Researcher: The target is a bacterial protein containing a flavin reductase-like domain. Its sequence is: MLDEKAKKTMLRKIPHGLYICGVKDGENLNGFTVSWLMQSSFEPPLVVNCVKKDSGSHEMLKKNGVFSISFLEEGQKDLAAKFFKPQSRVGNKFEDVEFYEGEKTGCPIIKDSLGYVECQVVGSVEKGDHTVYVGEVISAGIHREGKALNLESTGWQYGG

The starting design, a 64-residue minibinder, is: SREYTEEEKKEIKKLFDELVMYAGLQLGRQQFSEKEVKKMKKVFLAAFDAGIKDPKVIFELLMQ

The predicted pose of the binder on its target:
């Protein structure tokens, strides 16, 4: 029998960042905030990106098999918050947030961030309420030096 | 529905985004639909007009 209190308590100990996952379907670009991201391989360079099955952004990722990850800096909680709402591009912006299209995937990359990776999906597991995507890093760039935004620093939690 | 000052508009934008993020984290969501956001906005603005600005308190009103 699963001890629900122990499970919740321990799973909340897993440290997480905050990132913007960019997606593309033709001319339609969107972005959404993700927290459950980890590196899973050096060679090839792989990340695991866990995406909730609750929005059109998930369907765009599933359909097109590419995504970007923009790495947020400490102090960018307000930027992360914007991407819990659905977004539509106007030119090169989502609301007042500037982006550019990634060279390899065309997925939007947040300009005001530490940097990015672009990924091609190489596998997935559709178990539970998040789909586990394994993405191969096919492009990366650095915008600036800084400390990565940690979910814990916001005083809030996701997990358990 | 009343008109808001430019300062109130800035505050509303910031506080509403905080509420939406808080709700997403509490409910295990990564992105809400446009319909869901519109519903949250109605509750948020009613709370804001009554002087309630704490996202935790407003979230409890949403869940009623």
């Amino acid at each position: 029998m699963l001890d629900e209190k122990a499970k919740k308590t321990m799973l909340r100990k897993i440290p997480h960042g905050l990132y913007i996952c960019g997606v593309k379907d033709g001319e339609n670009l969107n972005g959404f905030t993700v927290s459950w991201l980890m590196q899973s391989s050096f060679e090839p360079p792989l990340v695991v990106n866990c995406v909730k099955k609750d929005s059109g952004s998930h369907e765009m990722l599933k359909k097109n098999g590419v995504f970007s990850i923009s790495f947020l800096e400490e102090g960018q909680k307000d930027l992360a918050a914007k991407f819990f709402k659905p977004q539509s591009r106007v030119g090169n912006k989502f609301e007042d947030v500037e982006f550019y299209e990634g060279e390899k995937t065309g997925c939007p990359i947040i300009k005001d961030s530490l940097g990015y990776v672009e990924c091609q999906v190489v596998g997935s597991v559709e178990k539970g309420d998040h789909t586990v995507y394994v993405g191969e890093v096919i492009s990366a760039g650095i915008h600036r030096e800084g400390k990565a935004l940690n979910l814990e620093s916001t005083g809030w939690q996701y997990g358990g | 529905s009343r008109e808001y000052t430019e300062e109130e508009k800035k505050e509303i934008k910031k506080l509403f985004d905080e509420l939406v993020m808080y709700a997403g984290l509490q409910l295990g969501r990564q992105q809400f639909s446009e319909k869901e956001v519109k519903k949250m906005k109605k509750v948020f603005l009613a709370a804001f007009d009554a002087g309630i600005k704490d996202p935790k308190v407003i979230f409890e009103l949403l869940m009623q």

What site does it sit on?

Modeller: A patch that combines the target's aromatic Phe84, Trp156 and Tyr158 with its charged Asp78, Lys82 and Lys85. The binder meets it with helix 1, the following loop and the start of helix 2. Every structure and outcome here is a model's prediction rather than an experimental finding.

Researcher: Say whether the binder mutations Val20→Arg, Tyr22→Val and Gly28→Trp together raise binding.

Modeller: They don't; predicted binding falls sharply. In helix 1, Val20 originally rests against target Phe84 and Lys85, and Tyr22 against Trp156. The backbone of loop residue Gly28 hydrogen-bonds to target Lys52 and Tyr158. The mutant cannot be placed reliably. Charge repulsion near Lys85, lost aromatic packing or a crowded loop could each contribute.

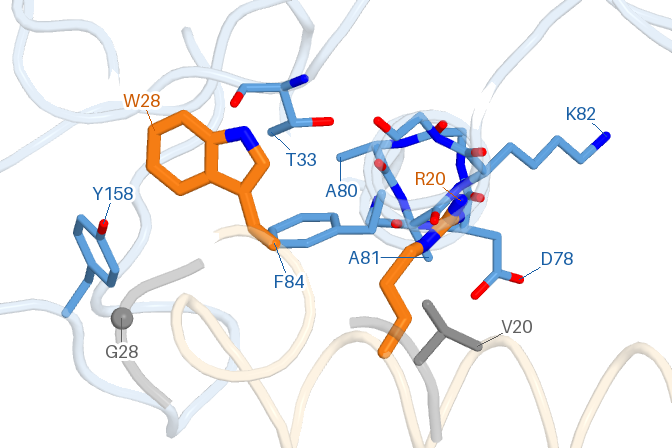
Gly28→Trp and Val20→Arg are laid onto the earlier pose, with old side chains gray, new ones orange, and target residues including Phe84 and Tyr158 blue. Each close-up shows one of several predicted models, with close polar atoms joined by dashes; some don't hold up in repeat predictions, and the text doesn't count them.

Researcher: Would the Val37→Trp mutant bind more weakly than the running best, or more strongly?

Modeller: Much more weakly, the predictions say. Val37, in helix 2, lies against target Lys85, and with tryptophan no dependable binding arrangement emerges. The space may suit a small branched side chain and be too tight for an indole ring.

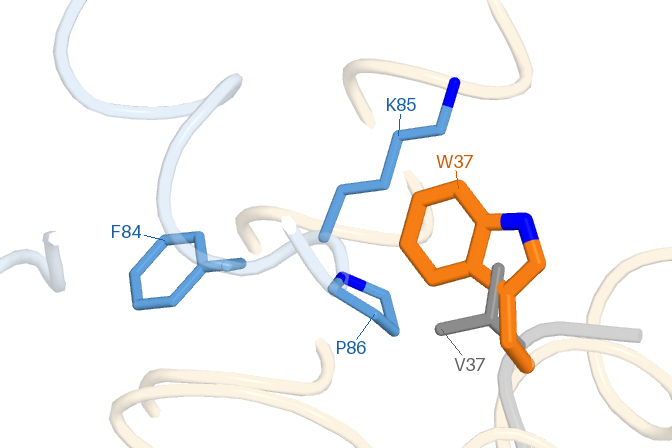
Val37→Trp is shown with target Phe84, Lys85 and Pro86.

Researcher: Is Phe32→Glu an improvement over the running best?

Modeller: No, it's a large predicted step backward. This binder loop residue keeps its backbone hydrogen bond with target Phe84, and binder Lys13 gains a salt bridge to Glu95, but binder Met21 loses contact with target Leu18 and Ala80. Perhaps the ring supports the binder's shape in a way a carboxylate cannot.

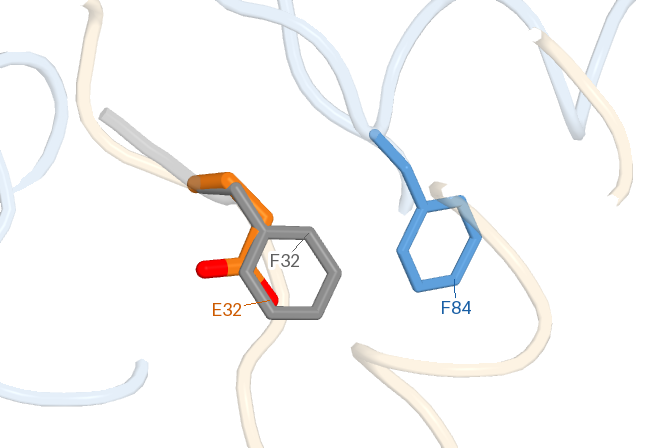
Binder Phe32→Glu is shown with target Phe84.

Researcher: Should Leu25→Ile, Arg29→Leu and Gln30→His go into the affinity-maturation round?

Modeller: No; together they seem to undermine modelled binding badly. Leu25, in helix 1, nestles among target Phe84, Trp156 and Tyr158. In the loop, Arg29 pairs with target Asp54, while Gln30 touches target Phe32, Val51 and Lys52 and hydrogen-bonds to the Lys52 backbone. The mutant has no reliable placement. Altered packing or lost polar bonds might be responsible, but the mutations can't be separated.

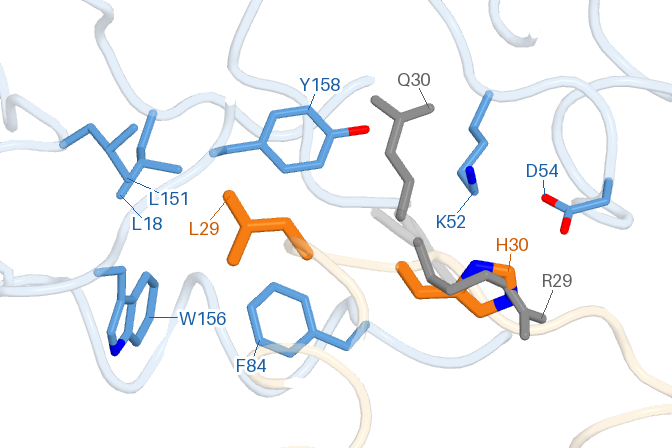
Gln30→His and Arg29→Leu appear with target residues including Lys52, Asp54 and Tyr158.

Researcher: Say whether Glu34→Asn raises binding.

Modeller: It doesn't; computed binding is flat, so the starting design stays. Either residue at this helix 2 position leans on target Pro86, suggesting that the contact needs no charge. Binder Met21 loses its contact with target Ala80, and binder Gln31 its hydrogen bond to the Phe83 backbone, at no apparent cost.

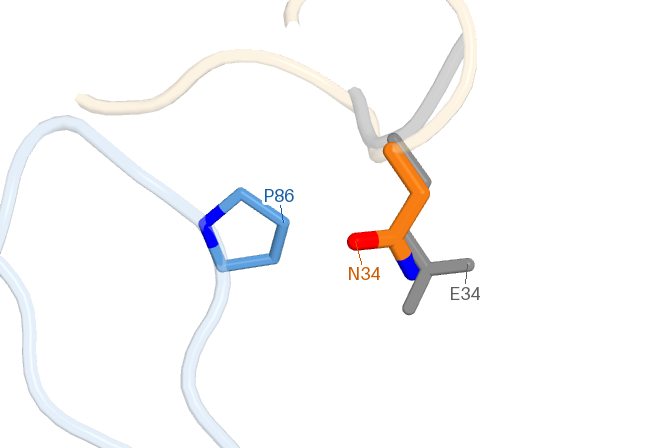
Glu34→Asn is shown with target Pro86.

Researcher: Would Phe16→Met bind more weakly than the running best, or more strongly?

Modeller: More weakly, by prediction. Phe16, in helix 1, only grazes target Lys85, and methionine makes no lasting contact. Binder Gln31 loses its bond to target Phe83, but that also happens harmlessly with Glu34→Asn, so the contacts don't clearly explain the drop.

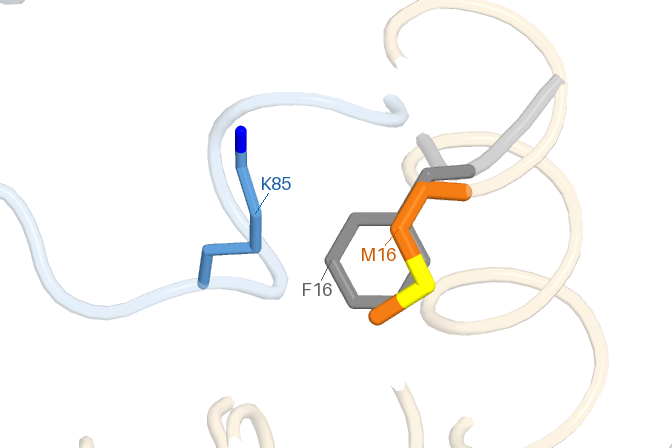
Phe16→Met is shown with target Lys85.

Researcher: Is the mutant with Asp17→Ser, Phe32→Tyr and Glu34→Asp an improvement?

Modeller: No, it's a major setback in predicted binding, with no trustworthy bound structure. Asp17, in helix 1, forms a salt bridge with target Lys85 that serine cannot replace. Tyrosine adds a hydroxyl to the loop residue bonded to target Phe84, and aspartate shortens the side chain beside Pro86. The lost charge pair is a plausible cause, though it isn't isolated.

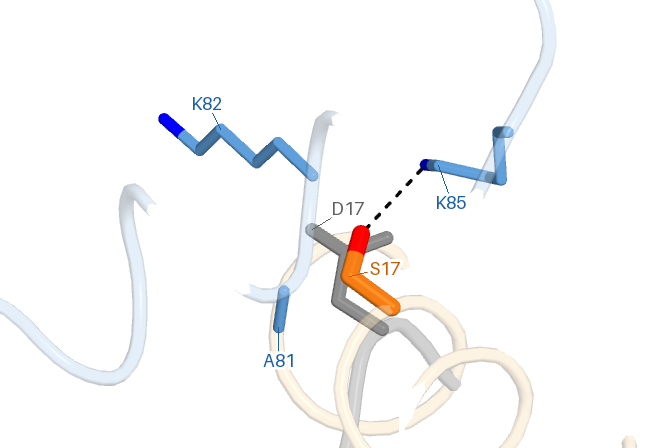
Asp17→Ser appears with target Ala81, Lys82 and Lys85.

Researcher: Should Lys13→Arg, Phe16→Ile and Gln31→Asn go into affinity maturation?

Modeller: No; the set is expected to weaken binding greatly. Gln31, in the loop, hydrogen-bonds to the target backbone at Gly31, Phe83 and Lys85, and to Ser55 and Ser57. Asparagine has the same amide but may be too short to reach. In helix 1, arginine keeps a positive charge at the position near target Lys82, and isoleucine removes the ring near Lys85. No convincing complex forms, and the blame could be shared.

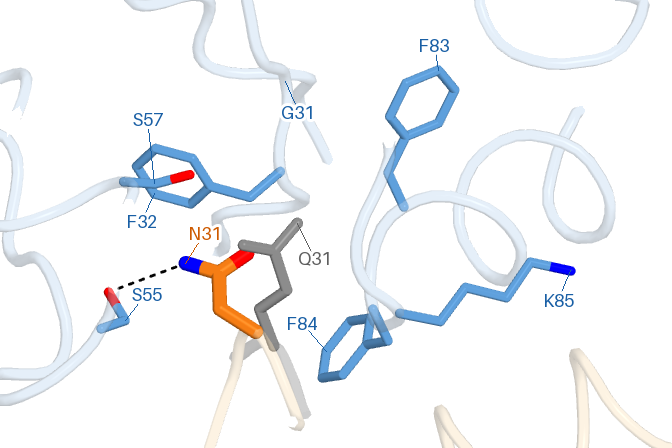
Gln31→Asn appears with target residues including Gly31, Ser55, Ser57 and Lys85.

Researcher: Say whether Val20→Ala raises binding.

Modeller: It does in the predictions, and this mutant becomes the running best. Valine presses on target Phe84 and Lys85, whereas alanine just brushes them. Its neighbours gain, though: binder Phe16 now packs against Lys85, and binder Asp17 against target Ala81 and Lys82. The contacts with target Ala80 and the Phe83 backbone go again. A smaller side chain may let helix 1 settle closer.

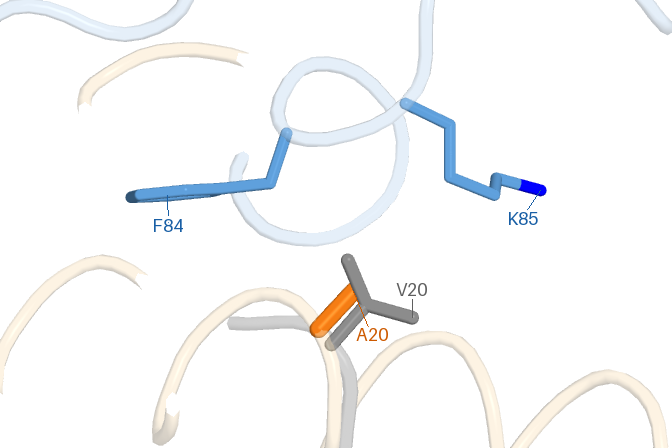
Val20→Ala is shown with target Phe84 and Lys85.

Researcher: Would adding Glu18→Tyr, Met21→Trp and Gly28→Leu make binding weaker or stronger?

Modeller: Far weaker, as modelled. In helix 1, Glu18 sits near the like-charged target Asp78, and Met21 fits among target Leu18, Ala81, Phe84 and Trp156. The mutant finds no clear way to dock. Tryptophan may overfill that hydrophobic pocket, or leucine may distort the loop where glycine bonds to target Lys52 and Tyr158, outweighing any relief of repulsion.

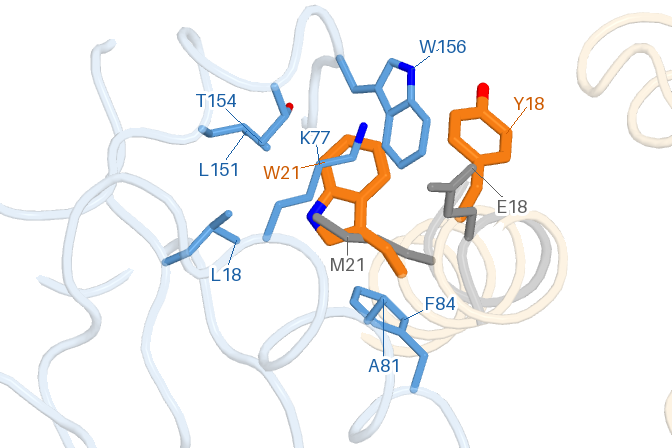
Met21→Trp and Glu18→Tyr are laid onto the earlier pose, with target residues including Leu18, Lys77, Phe84 and Trp156.

Researcher: Is the combination of Ala20→Val, Tyr22→Phe and Phe32→Val an improvement?

Modeller: No, computed binding takes a long step backward. Val20 regains its packing on target Phe84 and Lys85, but undoes a helpful mutation. Phe22 lacks tyrosine's contact with target Trp156, while Val32 keeps the backbone bond to Phe84. Binder Met21 also loses target Leu18, and Arg29 its salt bridge to Asp54. The Leu18 loss echoes Phe32→Glu, hinting that the binder's Phe32 helps position helix 1.

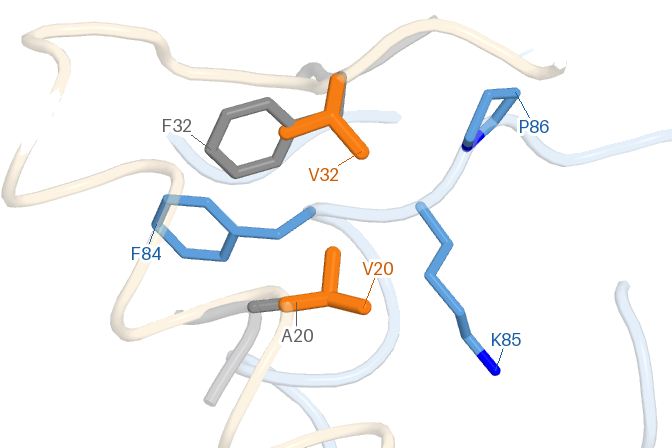
Phe32→Val and Ala20→Val appear with target Phe84, Lys85 and Pro86.

Researcher: Should Arg29→Lys go into the affinity-maturation round?

Modeller: It's optional; predicted binding seems unaffected, and the running best stays. In the loop, arginine pairs with target Asp54 but also lies near the positive Lys52. Lysine leaves both and lightly touches target Phe84 and Tyr158. Losing an attraction and a repulsion together may roughly cancel out.

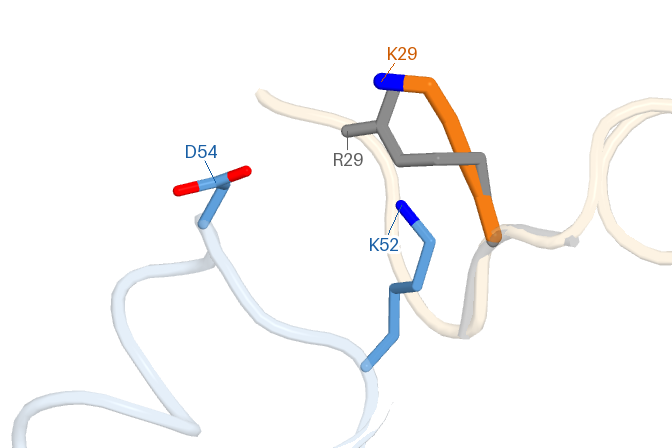
Arg29→Lys is shown with target Lys52 and Asp54.

Researcher: Say whether Arg29→Lys raises binding when joined by Leu15→Ala and Ile58→Val.

Modeller: The trio does raise modelled binding, and all three join Ala20 in the running best. Lys29 shifts its contacts just as before. Position 15 in helix 1 and position 58 in helix 3 make no stable target contact before or after. Since Arg29→Lys alone is neutral, one or both smaller side chains probably matter, perhaps through the binder's own packing, but the contacts don't explain the gain.

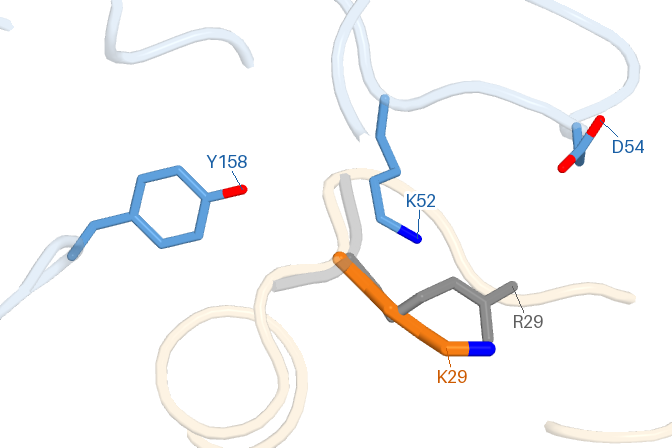
Arg29→Lys appears with target Lys52, Asp54 and Tyr158.

Researcher: Would Glu18→Asp bind more weakly than this running best, or more strongly?

Modeller: Probably neither; the predictions are roughly equal, so it isn't kept. Aspartate gains a salt bridge from helix 1 to target Lys77 but remains near the negative Asp78, and binder Lys14 now lies close to Lys77 too. That repulsion may offset the new pair.

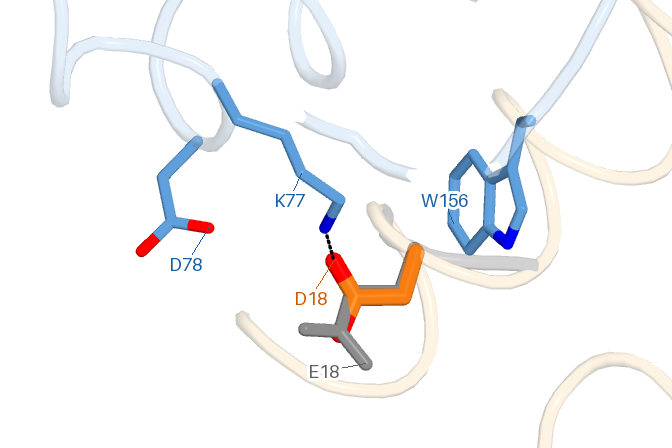
Glu18→Asp is shown with target Lys77, Asp78 and Trp156.

Researcher: Is the mutant with Ser33→Asn, Glu34→Asp and Lys53→Thr an improvement?

Modeller: No, it's predicted to be on par, and isn't carried forward. Loop position 33 skims target Pro86 either way, Asp34 in helix 2 touches that proline less than glutamate does, and loop position 53 stays out of steady contact. Binder Gln31 recovers its bond to target Phe83. These positions appear fairly tolerant.

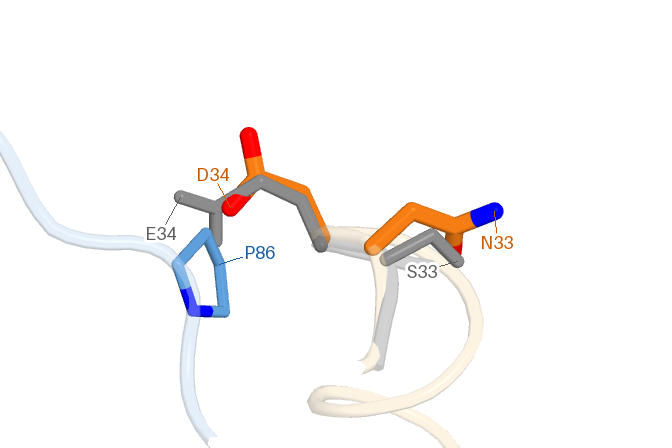
Glu34→Asp and Ser33→Asn appear with target Pro86.

Researcher: Should Met21→Phe, Gln30→Val and Phe32→Ile go into affinity maturation?

Modeller: No; they seem to damage computed binding severely, leaving no credible pose. A rigid ring may not fit where helix 1's flexible Met21 meets target Leu18, Phe84 and Trp156. In the loop, valine cannot make Gln30's side-chain hydrogen bonds to the target backbone at Cys50 and Lys52, and isoleucine removes the ring from the residue bonded to Phe84. Any of these could matter.

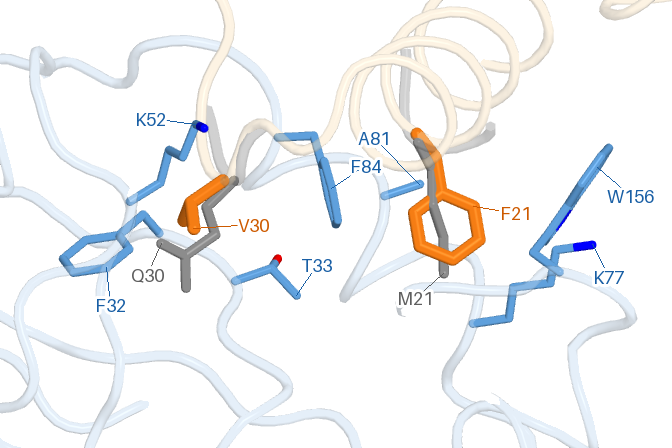
Gln30→Val and Met21→Phe appear with target residues including Phe32, Lys52, Phe84 and Trp156.

Researcher: Which design is best overall?

Modeller: The one carrying Leu15→Ala, Val20→Ala, Arg29→Lys and Ile58→Val. It has a confidently modelled interface and is predicted to bind better than the start. Its sequence is: SREYTEEEKKEIKKAFDELAMYAGLQLGKQQFSEKEVKKMKKVFLAAFDAGIKDPKVVFELLMQ

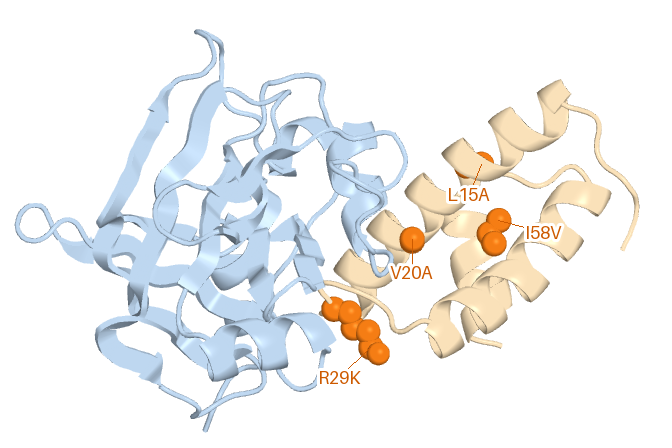
The final complex is shown with the target pale blue, the binder pale orange and the side chains that differ from the start as orange spheres.

Researcher: What does this target want from a binder?

Modeller: The predictions favor hydrophobic Met21 and Leu25 against target Phe84 and Trp156, Tyr22 beside Trp156, and a small residue, alanine, at binder position 20. Around target Lys85 they favor acidic Asp17, aromatic Phe16 and compact Val37. In the binder's loop they favor Gly28, the long amides of Gln30 and Gln31 reaching the target backbone, and Phe32. Single mutations support the choices at 16, 20, 32 and 37; the others rest on contacts and combined changes.

Binder positions 18, 29, 33 and 34 accept modest polar swaps, and smaller residues at 15 and 58 are favored in combination with Lys29. The predictions argue against tryptophan at 37, glutamate at 32 and methionine at 16. Less certainly, they argue against adding bulk at 21 or 28, shortening the loop glutamines, or removing the charge that pairs with target Lys85.